# Side-chain substitutions in a minibinder against archaeal ribosomal protein eL8

A loop proline, lying beside an isoleucine from the neighbouring helix, marked a small nonpolar patch in an otherwise largely polar site. The target was the archaeal large ribosomal subunit protein eL8, and the binder was a 93-residue helical minibinder.

Target sequence: MTIREVKDRSELDMAQYVKFSVPKEIMDRQLNAIEKVRKGGKIKVGVNEVTKAVERGQAKFVFIAEDVSPAEIVMHLPVVCKEKKIPFSFVSSKKELGEKSGLEVGTSAIAIMEEGDAKADLESLARQVAELK

Starting binder sequence: SEFDRLDAELDEVLNAIEAEPGGASEENVRRYADLVERSVELLTAHRDDPAVMARYYDALRAMTQIGIGLARPVSPELEARLRELMDRLDRLR

All structures and binding outcomes described here were computed, and none was measured.

In the starting model, binder helix 1 ran from the target's K52 and N48 to its P70, I73 and S108. Binder helix 3 lay alongside, reaching from target R56 to P70 and E72. Each mutant was made from the best design so far and compared with it.

## E18->M

E18->M, in binder helix 1, was predicted to improve binding. The glutamate had rested on target I73 and hydrogen-bonded to S108, whereas methionine packed against both. A nonpolar side chain probably suited the isoleucine well enough to offset the loss of that hydrogen bond and another between binder D11 and target N48. The substitution was carried forward.

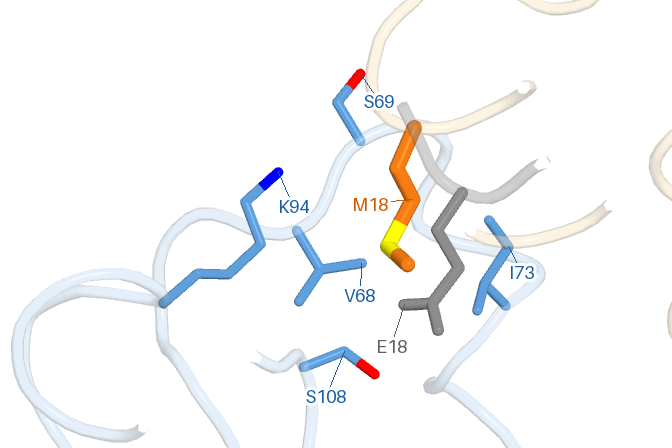
E18->M near target I73 and S108, with the old side chain in gray, the new one in orange and target residues in blue. Only one of the repeated predictions is pictured each time, with dashes for its possible hydrogen bonds; the description keeps to bonds found in a majority of the models.

## D11->R + R72->W

The mutant D11->R + R72->W scored far below the best design so far and was dropped. Binder D11, in helix 1, had sat near the like-charged target E49, while binder R72, in helix 3, had no stable contact. Reversing the charge at position 11 might have seemed favorable, but the mutant could not be placed reliably on the target, and neither substitution could be blamed alone.

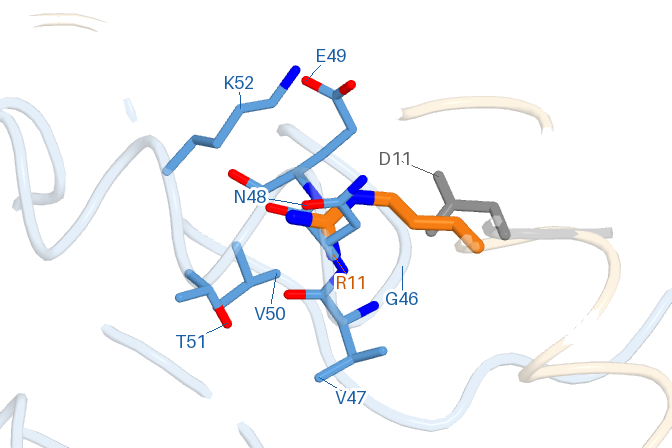
D11->R near target N48, E49 and K52, with the mutant laid onto the earlier design's pose.

## R61->N

R61->N, in binder helix 3, was expected to hurt binding severely. Neither side chain touched the target consistently, so direct contacts did not explain the result, although the binder shifted its pose. Asparagine's low helix propensity may have contributed. Arginine was retained.

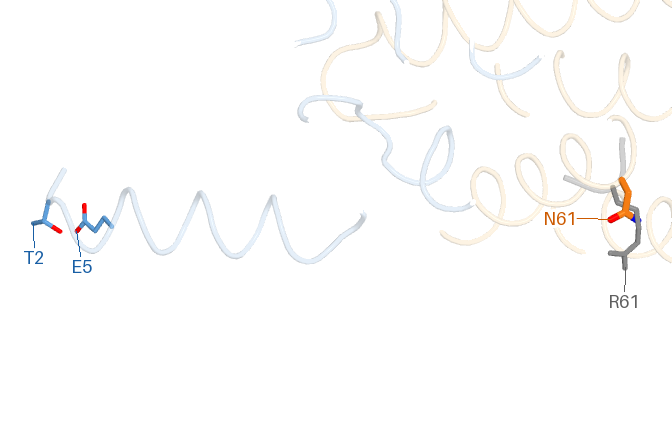
R61->N, shown with target T2 and E5.

## D58->K

With D58->K, predicted binding was essentially unchanged. The helix 3 aspartate had lain against target E55 despite their shared charge. Lysine kept that packing but approached target K84, perhaps trading one repulsion for another. Binder D11 also gained a hydrogen bond to the backbone of target N48. The substitution was not adopted.

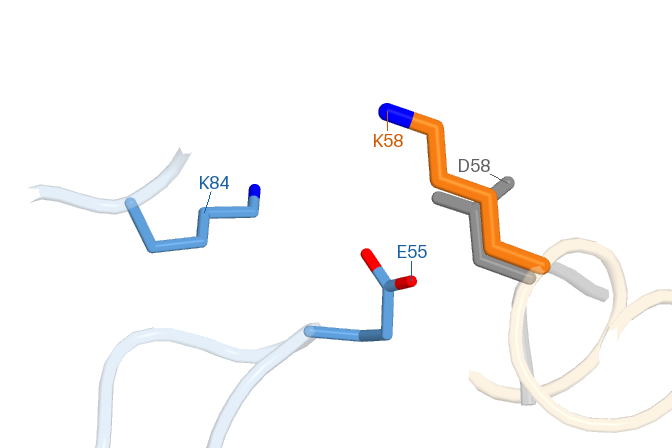
D58->K, shown with target E55 and K84.

## A59->R + R93->Q

Together, A59->R + R93->Q were predicted to destabilize the complex greatly. Binder A59, in helix 3, had packed against target K52, whereas the binder's terminal R93 had no lasting contact. The mutant had no dependable binding mode and was discarded. A long cation beside a lysine could cause both crowding and repulsion, but this pair did not isolate that effect.

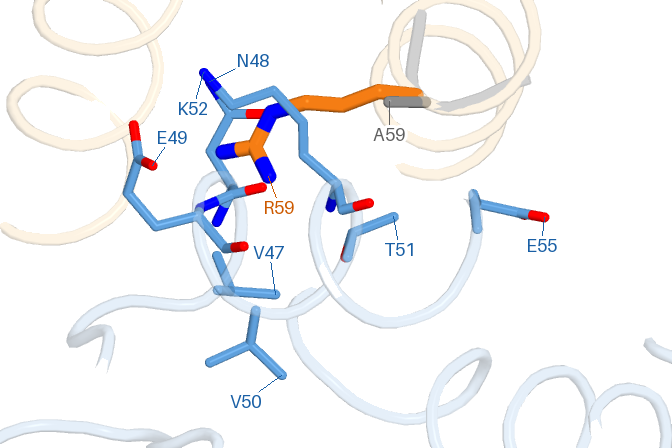
A59->R near target T51, K52 and E55, with the mutant superimposed on the earlier design's pose.

## I66->A

I66->A scored above the best design so far. The helix 3 isoleucine had packed against target I73 and H76, while alanine only grazed E72 and H76. Elsewhere, binder A59 settled against target T51, and binder L70 against target E72. Removing bulk may therefore have let the whole helix sit more comfortably. A66 was kept alongside M18.

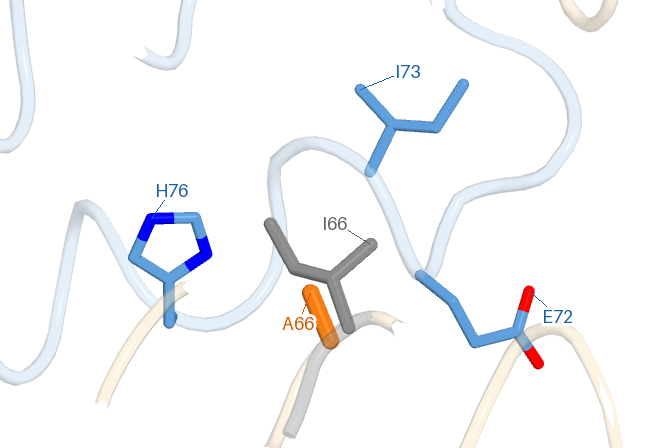
I66->A, shown with target E72, I73 and H76.

## A62->L

A62->L left predicted binding about where it was. Alanine at this helix 3 position had only brushed target T51, E55 and H76, and leucine packed against all three as well as V80. The site evidently had room, but the contacts did not reveal why filling it brought no advantage. Alanine stayed.

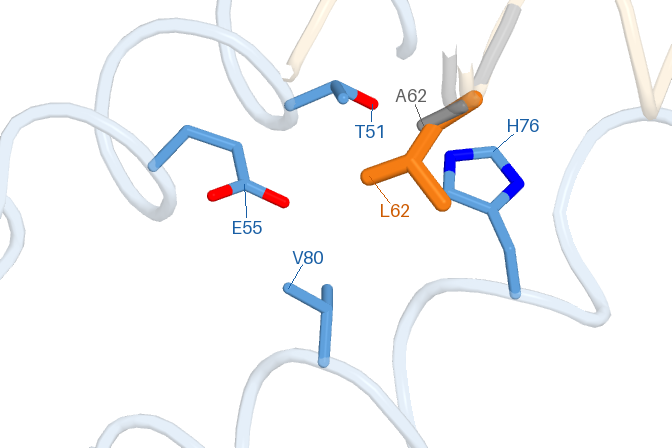
A62->L, shown with target T51, E55, H76 and V80.

## I17->H

Predicted binding was sharply reduced by I17->H, in binder helix 1. Isoleucine had covered target P70, whereas histidine hydrogen-bonded to the backbone of target S69. Binder A62, Q65 and A66 gained packing, but binder M18 lost its contact with target S108, and binder A59 lost target T51 and K52. The polar bond appeared to be a poor replacement for nonpolar contact with the proline ring, and the mutant was set aside.

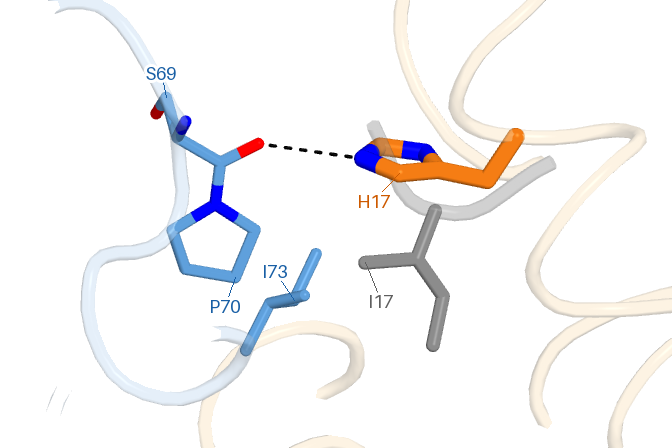
I17->H, shown with target S69, P70 and I73.

## L14->W

L14->W was predicted to impair binding greatly and was not kept. The helix 1 leucine had lain against target I73, and with tryptophan the model found no convincing placement for the binder. Both side chains are hydrophobic, so the size and rigidity of the indole were the likelier problem.

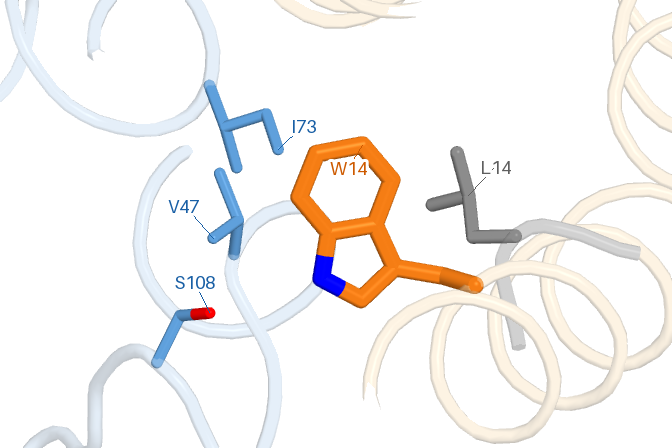
L14->W, shown with target V47, I73 and S108.

## R55->E + L70->R

The pair R55->E + L70->R scored far below the best design so far. Toward opposite ends of helix 3, binder R55 had made packing contact and a backbone hydrogen bond with target R56, and binder L70 had rested on target P70 and E72. Each new side chain offered a charge opposite to that of a target neighbour, yet no reliable pose emerged. Lost packing at either position could have been responsible, and both substitutions were dropped.

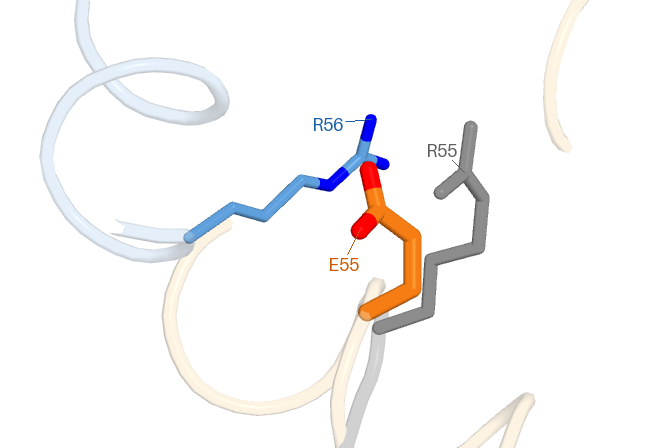
R55->E near target R56, with the mutant laid onto the earlier design's pose.

## M63->N

M63->N, in binder helix 3, was expected to hurt binding badly. Methionine had packed against target N48 and T51, while asparagine offered only a hydrogen bond to N48. Although both target residues are polar, they seemed to serve here as a packing surface that a short amide could not cover. Methionine was retained.

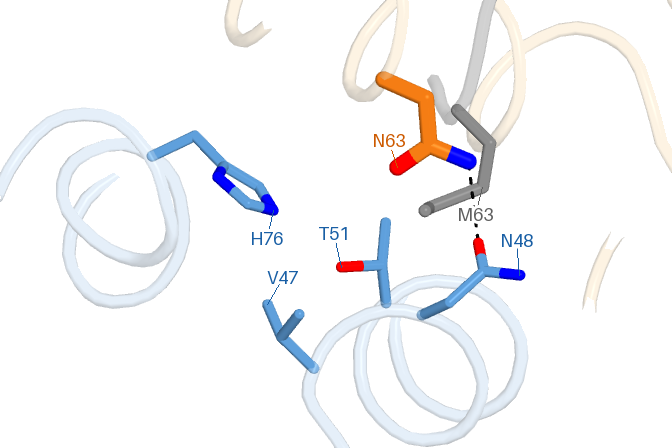
M63->N, shown with target V47, N48, T51 and H76.

## I17->K

I17->K was predicted to destabilize the complex severely. Without the isoleucine that had rested on target P70, the binder's position became uncertain. Lysine, like histidine, probably put too much polarity against the proline, and it too was discarded.

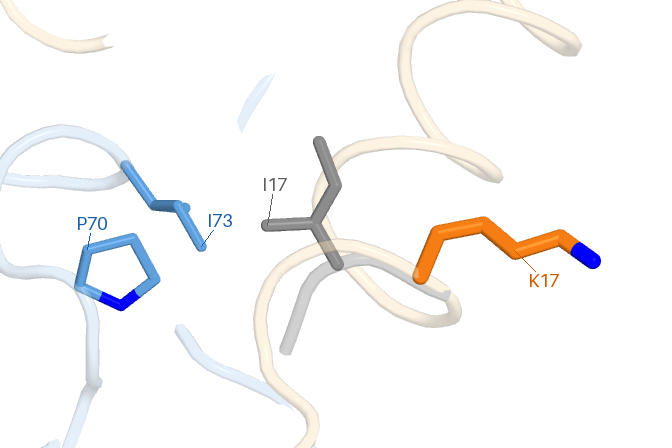
I17->K, shown with target P70 and I73.

## D7->S

With D7->S, in binder helix 1, predicted binding was reduced. Aspartate had formed a salt bridge with target K52 and a hydrogen bond to N48, though it lay near the acidic E49. Serine hydrogen-bonded to all three, binder D4 took up a salt bridge with target K52, and binder D11 engaged target N48. These additions apparently did not make up for the original ion pair and its packing, so aspartate stayed.

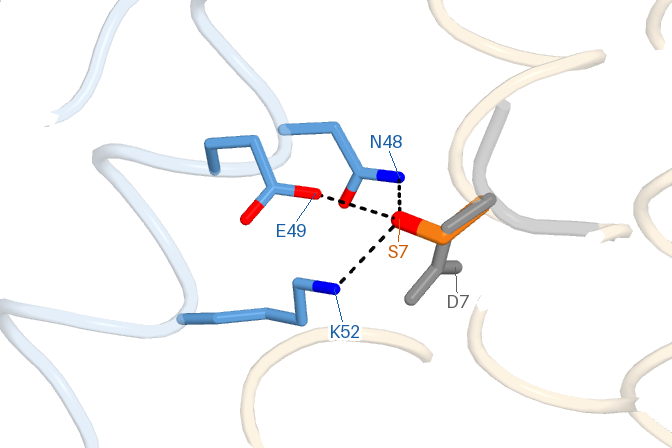
D7->S, shown with target N48, E49 and K52.

## M63->Q

M63->Q scored below the best design so far and was not adopted. Like asparagine, glutamine exchanged packing on target N48 and T51 for a hydrogen bond to N48. Binder D11 and A62 gained contacts, while binder D7 lost its bond to target N48 and binder A59 left target T51. The penalty was milder than with asparagine, perhaps because glutamine is closer to methionine in length.

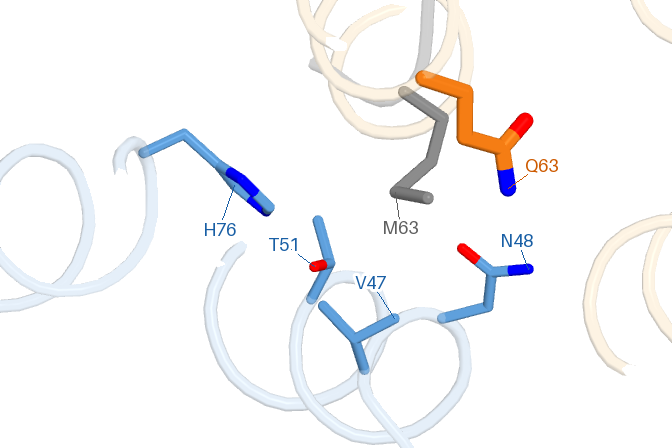
M63->Q, shown with target V47, N48, T51 and H76.

## V36->L + R93->Q

V36->L + R93->Q made no appreciable difference to predicted binding, and neither was kept. These binder positions, in helix 2 and at the terminus, had no persistent target contact before or after, although binder L70 gained packing on target I73. The tolerance of R93->Q here suggested that A59->R had caused the earlier pair's decline.

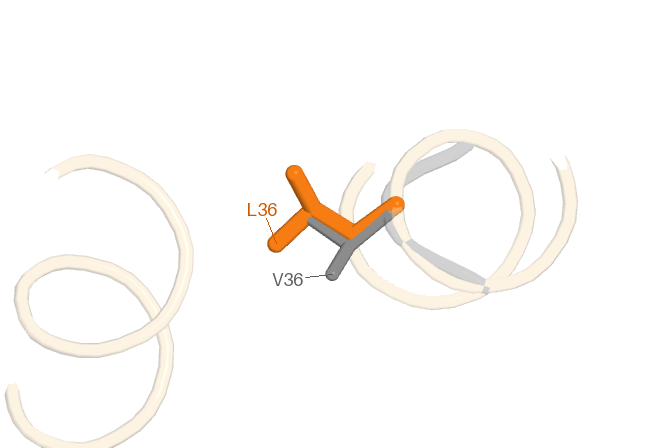
V36->L, with no target residue close enough to be drawn.

## L14->I + P73->K

L14->I + P73->K was predicted to stabilize the complex. In binder helix 1, isoleucine kept leucine's contact with target I73 and also reached V47. In helix 3, binder P73 had made no regular contact, whereas lysine packed against target E72 and formed a salt bridge with it. The broader nonpolar contact, the ion pair or both could have helped, and the substitutions were carried forward together.

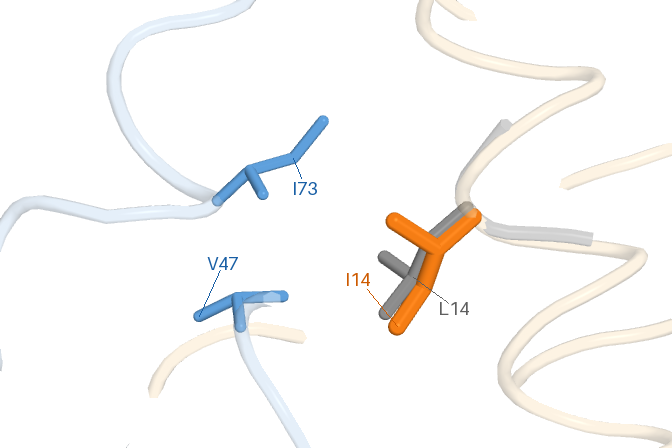
L14->I, shown with target V47 and I73.

## The resulting design

The best design overall carried L14->I + E18->M + I66->A + P73->K. It scored far above the starting design, and its interface was predicted with confidence.

Final binder sequence: SEFDRLDAELDEVINAIMAEPGGASEENVRRYADLVERSVELLTAHRDDPAVMARYYDALRAMTQAGIGLARKVSPELEARLRELMDRLDRLR

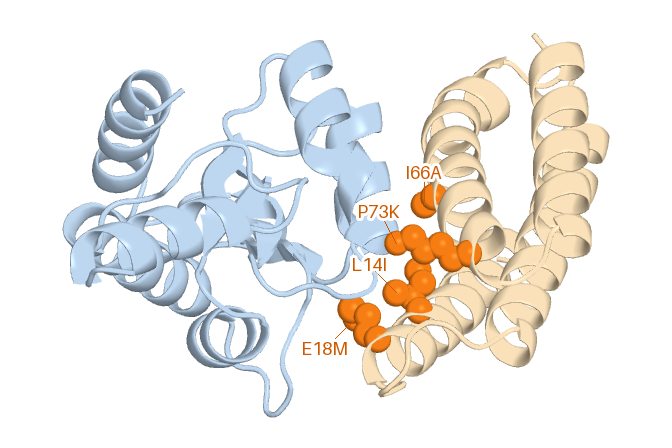
The whole final complex, with the target in pale blue, the binder in pale orange and side chains that differ from the start as orange spheres.

## What eL8 asked of a binder

The predictions favored medium-sized nonpolar side chains on helix 1: binder I14 against target V47 and I73, binder I17 on target P70, and binder M18 against target I73 and S108. On helix 3, they favored methionine at binder position 63, over target N48 and T51, and a small residue at 66. Binder A59 and L70 supplied further packing, while position 62 accepted alanine or leucine.

Charged residues flanked this core. Binder D7 paired with target K52, and binder K73, tested only alongside I14, paired with target E72. Binder R55 lay against target R56, and binder position 58 tolerated either charge.

The predictions argued against polar residues at binder positions 17 and 63, tryptophan at 14, serine at 7 and asparagine at 61, even though that last position lacked steady target contact. Arginine at 11, 59 or 70 and glutamate at 55 were also suspect, but each appeared only in a double mutant. Overall, modelled binding seemed to depend more on well-fitted nonpolar packing than on added bulk or extra hydrogen bonds.